# A nanobody against a DUF1934 domain-containing protein

The target is a DUF1934 domain-containing protein from Negativicoccus succinicivorans.

Target sequence: MKAVIITVNTLQRDENGQEESIELTTKGTYEKQGDVQILCYDESSLTGLTGTRTTLKLFPHSLVLMRDGKITQQQEFLPGTSQKSLYETPFGNVTLTMYTHELTHTLTNGEGEIELRYDVALEGVHANYNELIIRSREDGTN

Starting nanobody, numbered sequentially along the chain: QVQLQESGGGLVQAGGSLRLSCAASGSVFRNSVRGWYRQAPGKQREFVAISKGSTINDAGSVKGRFTISRDNAKNTVYLQMNSLEPEDTAVYYCNVFQQWGLYWGQGTQVTVSA

This is the structural model for those sequences.
């Protein structure tokens, strides 16, 4: 398990072309289990997910996002497919559907990036187009 | 940062009608996803109806009886409930989904008597 600095950039675009973006930089961990690369970090108030830990499992051709804590979610991103997830909160659950356009990644030994383009629907109604860029680098703090 | 206030709940006899309102304030996108969910005692919160712009969807259990609508000038979403049944008794919550944030109101009680 390696200490890393993780930067998560999200861009969200609505049907009218209006864009919103958020950047989170935080400490996390990297681990490799066979062909699966695992990034783990704590969410913060910047993402509205304080008290939630996010685990990203990067497979050669897919990505699984897991959230555990105040929010519970498991979401698969597989290019060319729609995948459902249950977004569980203390106040209620909703069904999300993600259509994955593209997943690319250059992550090796905890360093590099993951790029994801997808659409989100809530209860069958399209919400937004999303771009997610995750960058990881070794934590050089000694 | 997003605040939601439901109103319009109450006691009604079976076969009756109610209209719920949900006023949104704060940093709410005009084109955000707005929805209605409900929670009966001892049950999980369940989907009722949802709207984004002119696109809507509703749950099969309320199809044809409940209609979601919105007034963008008042930043308010409505739920028109017709042909109410005792099984519709629940706390009704509105929500807003924008970016990765899911925001809930405090709920309004709807009670349908036989």
């Amino acid at each position: 398990m390696k200490a890393v600095i993780i930067t998560v950039n999200t861009l969200q675009r609505d049907e009218n072309g209006q864009e919103e973006s958020i950047e989170l930089t935080t400490k996390g961990t990297y681990e490799k289990q066979g062909d699966v690369q695992i990034l783990c970090y704590d969410e913060s108030s910047l993402t509205g997910l304080t008290g939630t830990r996010t685990t990203l499992k990067l497979f050669p051709h897919s990505l699984v996002l897991m959230r555990d804590g105040k929010i519970t979610q498991q979401q698969e991103f597989l290019p060319g497919t729609s995948q459902k997830s249950l977004y569980e909160t203390p106040f209620g659950n909703v069904t999300l559907t993600m259509y994955t356009h593209e997943l690319t990644h250059t992550l090796t030994n905890g360093e590099g990036e993951i790029e994801l383009r997808y659409d989100v629907a809530l209860e069958g109604v399209h919400a937004n187009y999303n771009e997610l860029i995750i960058r990881s680098r070794e934590d050089g703090t000694n | 940062q997003v605040q939601l206030q439901e109103s319009g709940g109450g006691l009604v006899q079976a076969g009756g009608s109610l209209r719920l309102s949900c006023a949104a304030s704060g940093s709410v996108f005009r084109n955000s996803v707005r929805g209605w969910y409900r929670q009966a005692p001892g049950k999980q919160r369940e989907f009722v109806a949802i709207s984004k712009g002119s696109t809507i969807n509703d749950a099969g259990s309320v199809k044809g009886r409940f209609t979601i609508s919105r007034d963008n000038a008042k930043n308010t979403v409505y739920l028109q409930m017709n042909s109410l049944e005792p099984e519709d008794t629940a706390v009704y919550y509105c929500n807003v989904f924008q970016q990765w944030g899911l925001y809930w109101g405090q709920g309004t009680q709807v009670t349908v008597s036989a």

All structures and binding effects here are computer predictions, not measurements.

## Round 1

Q: Imagine a binder that differs from the starting design only by K52N. How would its affinity compare?

A: Its predicted affinity is higher. In CDR2, the binder's K52 lies against target A127 and hydrogen-bonds to its backbone. Asparagine bonds instead to target E15 and the H126 backbone, and touches E15 and V125. Binder N31 also gains a bond to target N16, though binder R45 and T55 lose contact with target G92 and V125, respectively. A short amide may suit this spot by linking the target's loop and strand. K52N becomes the working design.

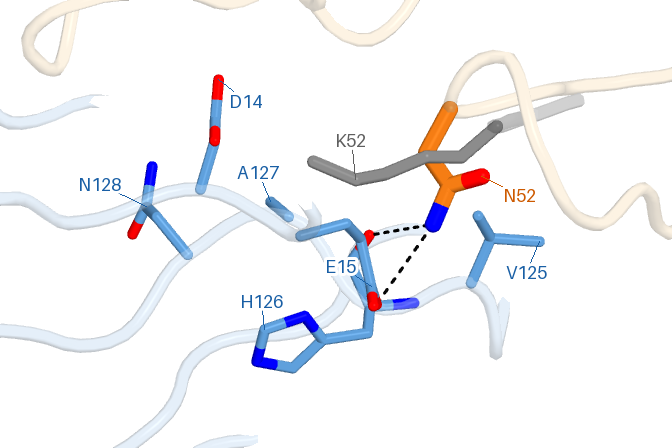
K52N near target E15, V125, H126 and A127, with the old side chain gray, the new one orange and target residues blue. These views use one predicted model apiece and draw its polar contacts as dashes; the text follows the consensus of the predictions, so the two can differ.

## Round 2

Q: In which direction does I56V shift affinity?

A: Neither; predicted affinity is about the same. This CDR2 residue only grazes target V125 as either isoleucine or valine, so the missing carbon probably contributes little. The working design keeps I56.

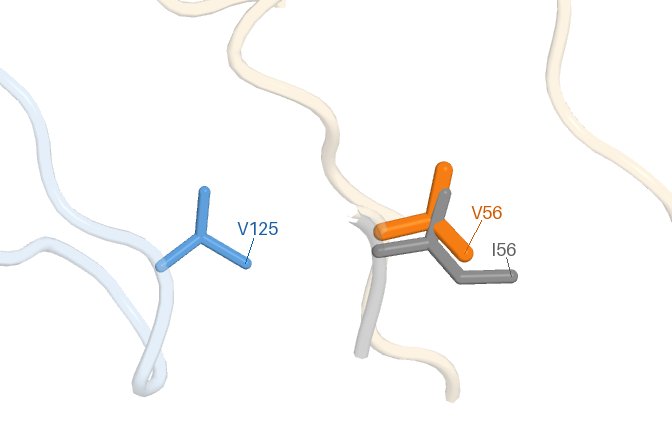
I56V beside target V125.

## Round 3

Q: Does N95R + W100L leave binding intact?

A: Yes, predicted binding is essentially untouched. At the base of CDR3, arginine replaces a faint contact with target V94 by a salt bridge to E123. L100 keeps tryptophan's contact with target Y118, adds M98, and moves its backbone hydrogen bond from Y87 to R67. The binder shifts on the target, gaining contacts through CDR1 but losing others, including binder Y37 against target V94. Gains and losses may cancel. Neither change is kept.

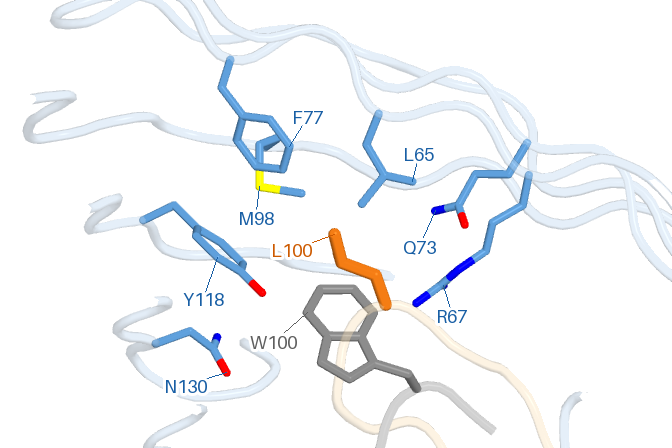
W100L among target residues including R67, M98 and Y118.

## Round 4

Q: Is the D58N + W100N variant worse at binding than the working design?

A: No, it is predicted to be better. Position 58 in CDR2 has no lasting hold on the target in either form. In CDR3, N100 keeps the backbone bond to target Y87 but rests against L49 instead of Y118. A smaller residue may fit this loop better, and removing a negative charge at 58 may help near an acidic target, but their effects cannot be separated. Both join the working design.

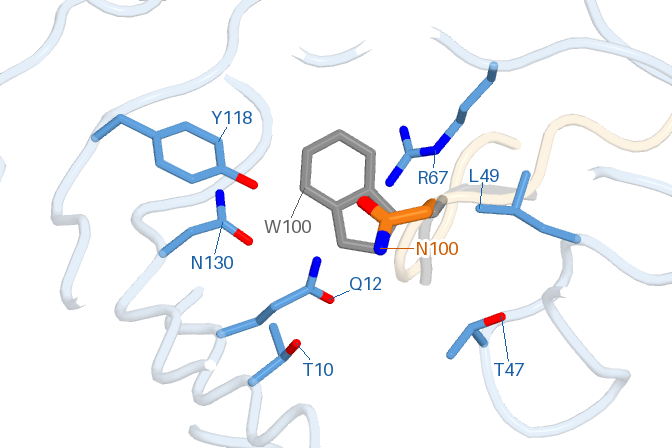
W100N near target Q12, T47, L49 and Y118.

## Round 5

Q: Good or bad for binding: L102F?

A: Bad, by prediction. In CDR3, the binder's leucine sits against target Y87 and V94, and phenylalanine extends this to L96 and L122. However, framework Y37 loses its hydrogen bond and contact with target E123, and binder N100 leaves target L49. The ring may crowd this hydrophobic patch at its neighbours' expense. L102 stays.

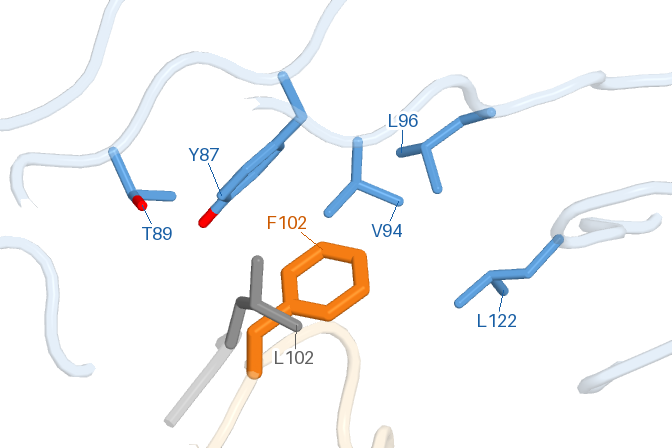
L102F with target Y87, V94, L96 and L122.

## Round 6

Q: What does N31T + N52H do to binding strength?

A: Predicted strength decreases. Threonine in CDR1 gives up N31's hydrogen bonds to target D14 and N16, instead touching D14, Q18 and E20 and bonding through its backbone to N128. Histidine trades N52's links to target E15, V125 and H126 for D14, A127 and N128. Binder N100 also loses target L49. The two amides may fit this polar edge better, though neither change is tested alone. Both are dropped.

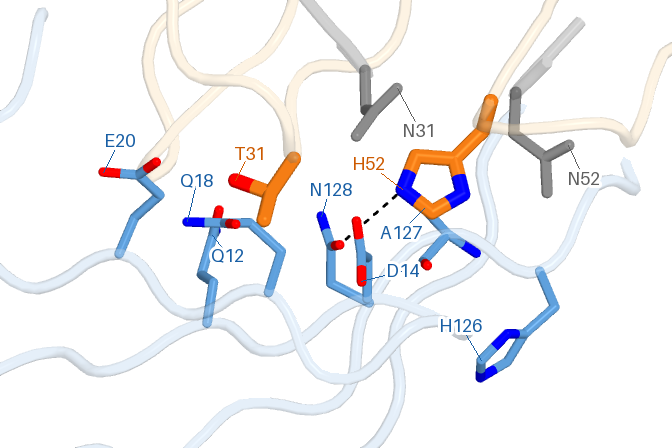
N31T + N52H near target D14, Q18, E20, A127 and N128.

## Round 7

Q: Suppose only I50Y is added to the working design. How would affinity compare?

A: Predicted affinity is lower. Both CDR2 side chains touch target L122, E123 and V125, and the only loss is binder N100's contact with target L49, away from the change. The contacts do not explain the result well, though tyrosine may be too bulky here. I50 stays.

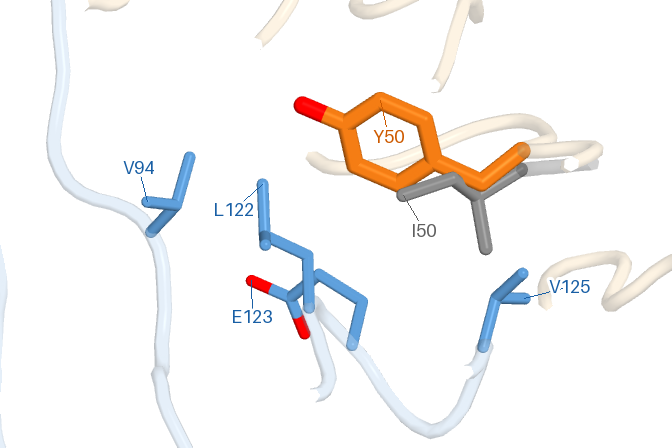
I50Y with target L122, E123 and V125.

## Round 8

Q: Which way does F29R + G101F move affinity?

A: Downward, in the prediction. In CDR1, arginine turns F29's contact with target E20 into a salt bridge. In CDR3, glycine merely skims target T47, G48 and Y87, and phenylalanine only brushes K70 and Y87. Binder Q99 gains a bond to target E20 but leaves I22, and binder N100 leaves target L49. Replacing a flexible glycine may disturb the loop, although F29R could share the blame. Neither is kept.

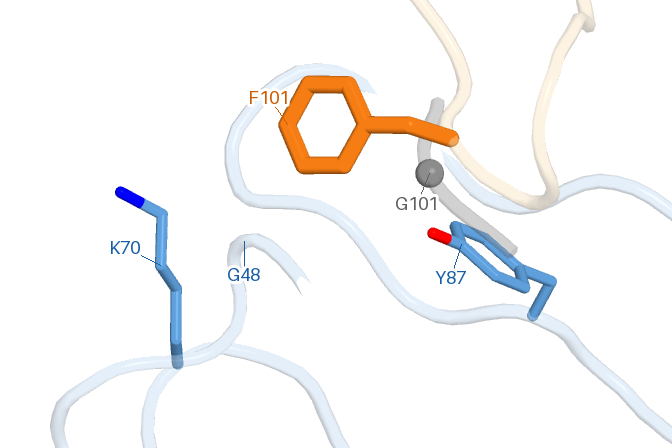
G101F near target G48, K70 and Y87.

## Round 9

Q: Does binding survive T55N + Q99N?

A: It is predicted to be impaired. Position 55 in CDR2 stays at the fringe of target V125. In CDR3, N99 retains glutamine's backbone bond to target Q12 and its contact with I22. Only binder N100's contact with target L49 disappears, so the cause is unclear. The working design is unchanged.

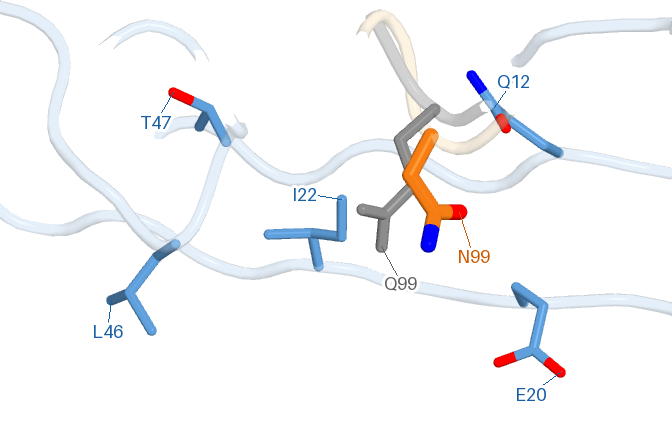
Q99N near target Q12, E20 and I22.

## Round 10

Q: Is the N52K variant a worse binder than the working design?

A: Yes, it is predicted to be far worse. The restored lysine forms a salt bridge with target E15 and touches A127, but gives up the V125 contact and H126 backbone bond. Binder N31 also loses its bond to target N16. This largely reverses round 1, suggesting that here the salt bridge cannot replace the amide's network. N52 stays.

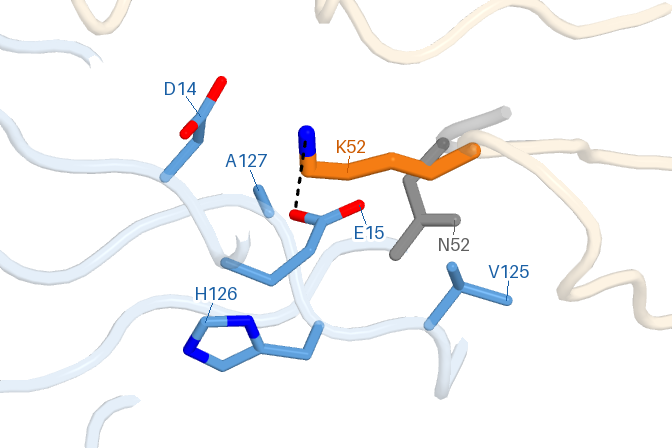
N52K with target E15, V125, H126 and A127.

## Round 11

Q: Is G101K good or bad for binding?

A: The prediction says bad. Lysine makes only a glancing contact with target G48. Meanwhile binder N31 loses its bond to target D14, and binder Q99 and N100 lose target I22 and L49, as they do in round 8. Since this change stands alone, it supports the idea that CDR3 needs glycine's small size or backbone freedom here. G101 stays.

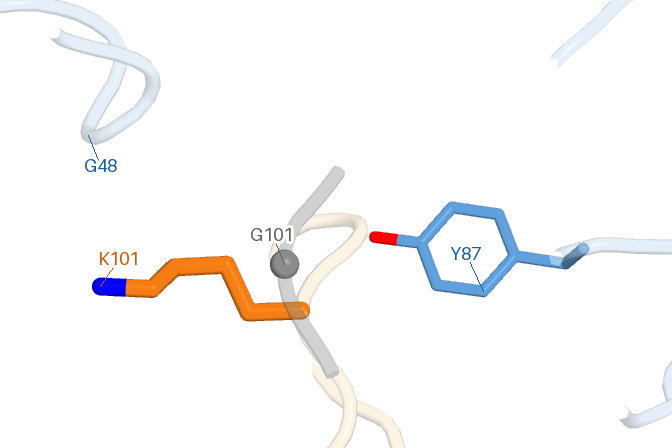
G101K near target G48 and Y87.

## Round 12

Q: What is the impact of N31T + S51D on binding strength?

A: Predicted strength falls. Binder T31 bonds to target D14 and touches Q18, but lacks asparagine's bond to N16, which binder S54 now contacts instead. In CDR2, aspartate loses serine's faint contact with target V125 and brings negative charge toward an acidic surface. Either change could be responsible, since N31T again has a partner. Neither is carried forward.

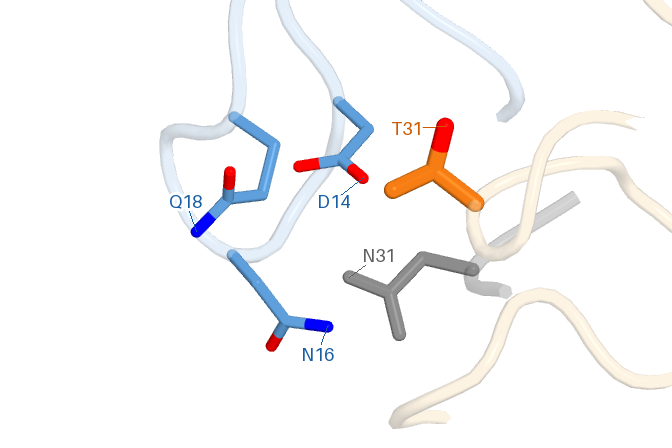
N31T with target D14, N16 and Q18.

## Round 13

Q: Imagine the working design with S51W + F97L. How would its affinity compare?

A: It is predicted to be lower. Binder W51 finds no stable partner on the target. In CDR3, L97 keeps phenylalanine's contact with target L122 but exchanges A127 for L96 and V120. The binder repositions, with its I50 leaving target E123 and its N31 losing the bond to target N16. Either the added bulk at 51 or the lost ring at 97 might unsettle the fit. Both are dropped.

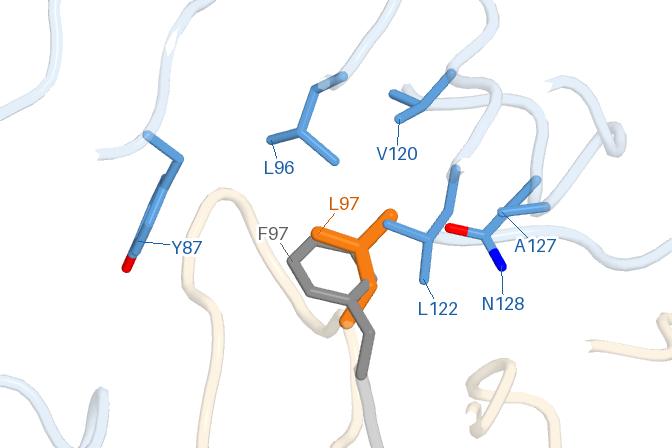
F97L among target L96, V120, L122 and A127.

## Round 14

Q: In which direction does Q99K + L102V shift affinity?

A: Upward; predicted affinity rises. Both changes are in CDR3. K99 keeps the backbone bond to target Q12 and the contact with I22. V102 still touches target Y87 and V94 and adds a backbone bond to Y87, while binder N100 gains a bond to target Q12. A smaller residue at 102 may let the loop settle closer, consistent with phenylalanine's poor showing. Lysine may also suit the acidic surroundings, though it forms no salt bridge. The pair shares the credit and enters the working design.

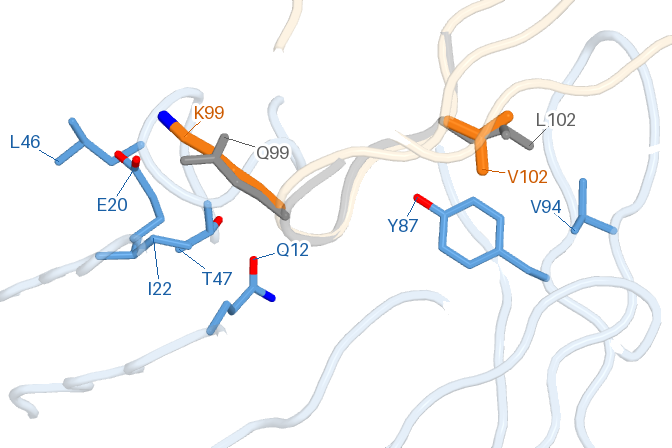
Q99K + L102V near target Q12, I22, Y87 and V94.

## Round 15

Q: Does N52K leave binding intact in this working design?

A: Yes, predicted binding is about the same. Lysine again gives up target V125 and H126 and touches A127, but now forms salt bridges with both D14 and E15. Binder N31 also gains a bond to target E15. These additions may offset the loss, so the large penalty of round 10 appears to depend on the rest of the binder. N52 is retained.

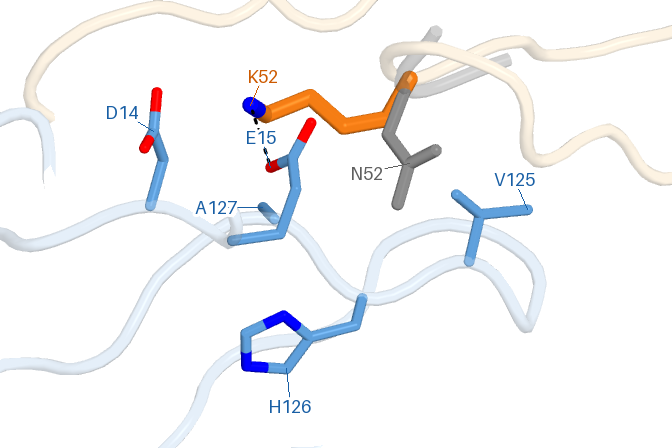
N52K with target D14, E15, H126 and A127.

## Round 16

Q: Is the I56L variant worse at binding than the working design?

A: No, it is predicted to be equivalent. Leucine, like isoleucine and valine, hardly reaches target V125, which probably explains why all three serve equally well. I56 stays.

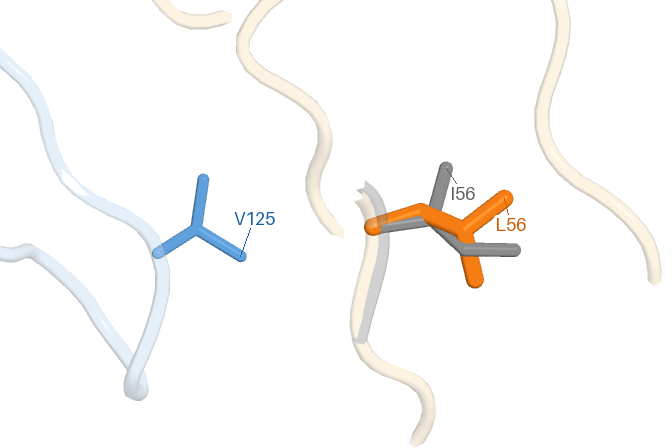
I56L beside target V125.

## What the target wants

The best design comes from round 14 and carries K52N + D58N + Q99K + W100N + L102V. It is predicted to bind far better than the starting design, with a confidently modelled interface.

Final sequence: QVQLQESGGGLVQAGGSLRLSCAASGSVFRNSVRGWYRQAPGKQREFVAISNGSTINNAGSVKGRFTISRDNAKNTVYLQMNSLEPEDTAVYYCNVFQKNGVYWGQGTQVTVSA

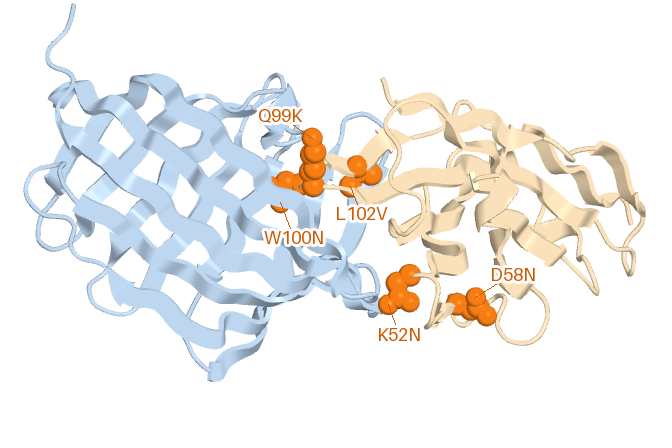
The final complex, with the target pale blue, the binder pale orange and side chains that differ from the start as orange spheres.

The predictions favor hydrophobic side chains of the right size over the target's nonpolar strand surface. Binder I50 and F97 meet target L122, and binder V102 and W104 meet target V94. The framework does much of the work: its Y37 bonds to target E123, F47 lies against that same residue, R45 bonds to the F91 backbone, and W104 bonds to T89. Binder N57 also holds the backbone of target E123.

At the polar edges, the predictions favor short amides. Binder N52 spans target E15, V125 and H126, although lysine matches it in one background. Binder N100, introduced with N58, reaches target Q12, T47, L49 and Y87. Next to it, the pairing of K99 and V102 is favored, with backbone bonds to target Q12 and Y87. Position 56 accepts all the aliphatic residues tried.

The predictions argue against aromatic bulk at binder positions 50 and 102 and against replacing G101. More tentatively, since they appear only in pairs, they also discourage changes at 31 and 51. A new salt bridge or a wider contact patch does not ensure better predicted binding, especially when neighbouring residues lose their hold.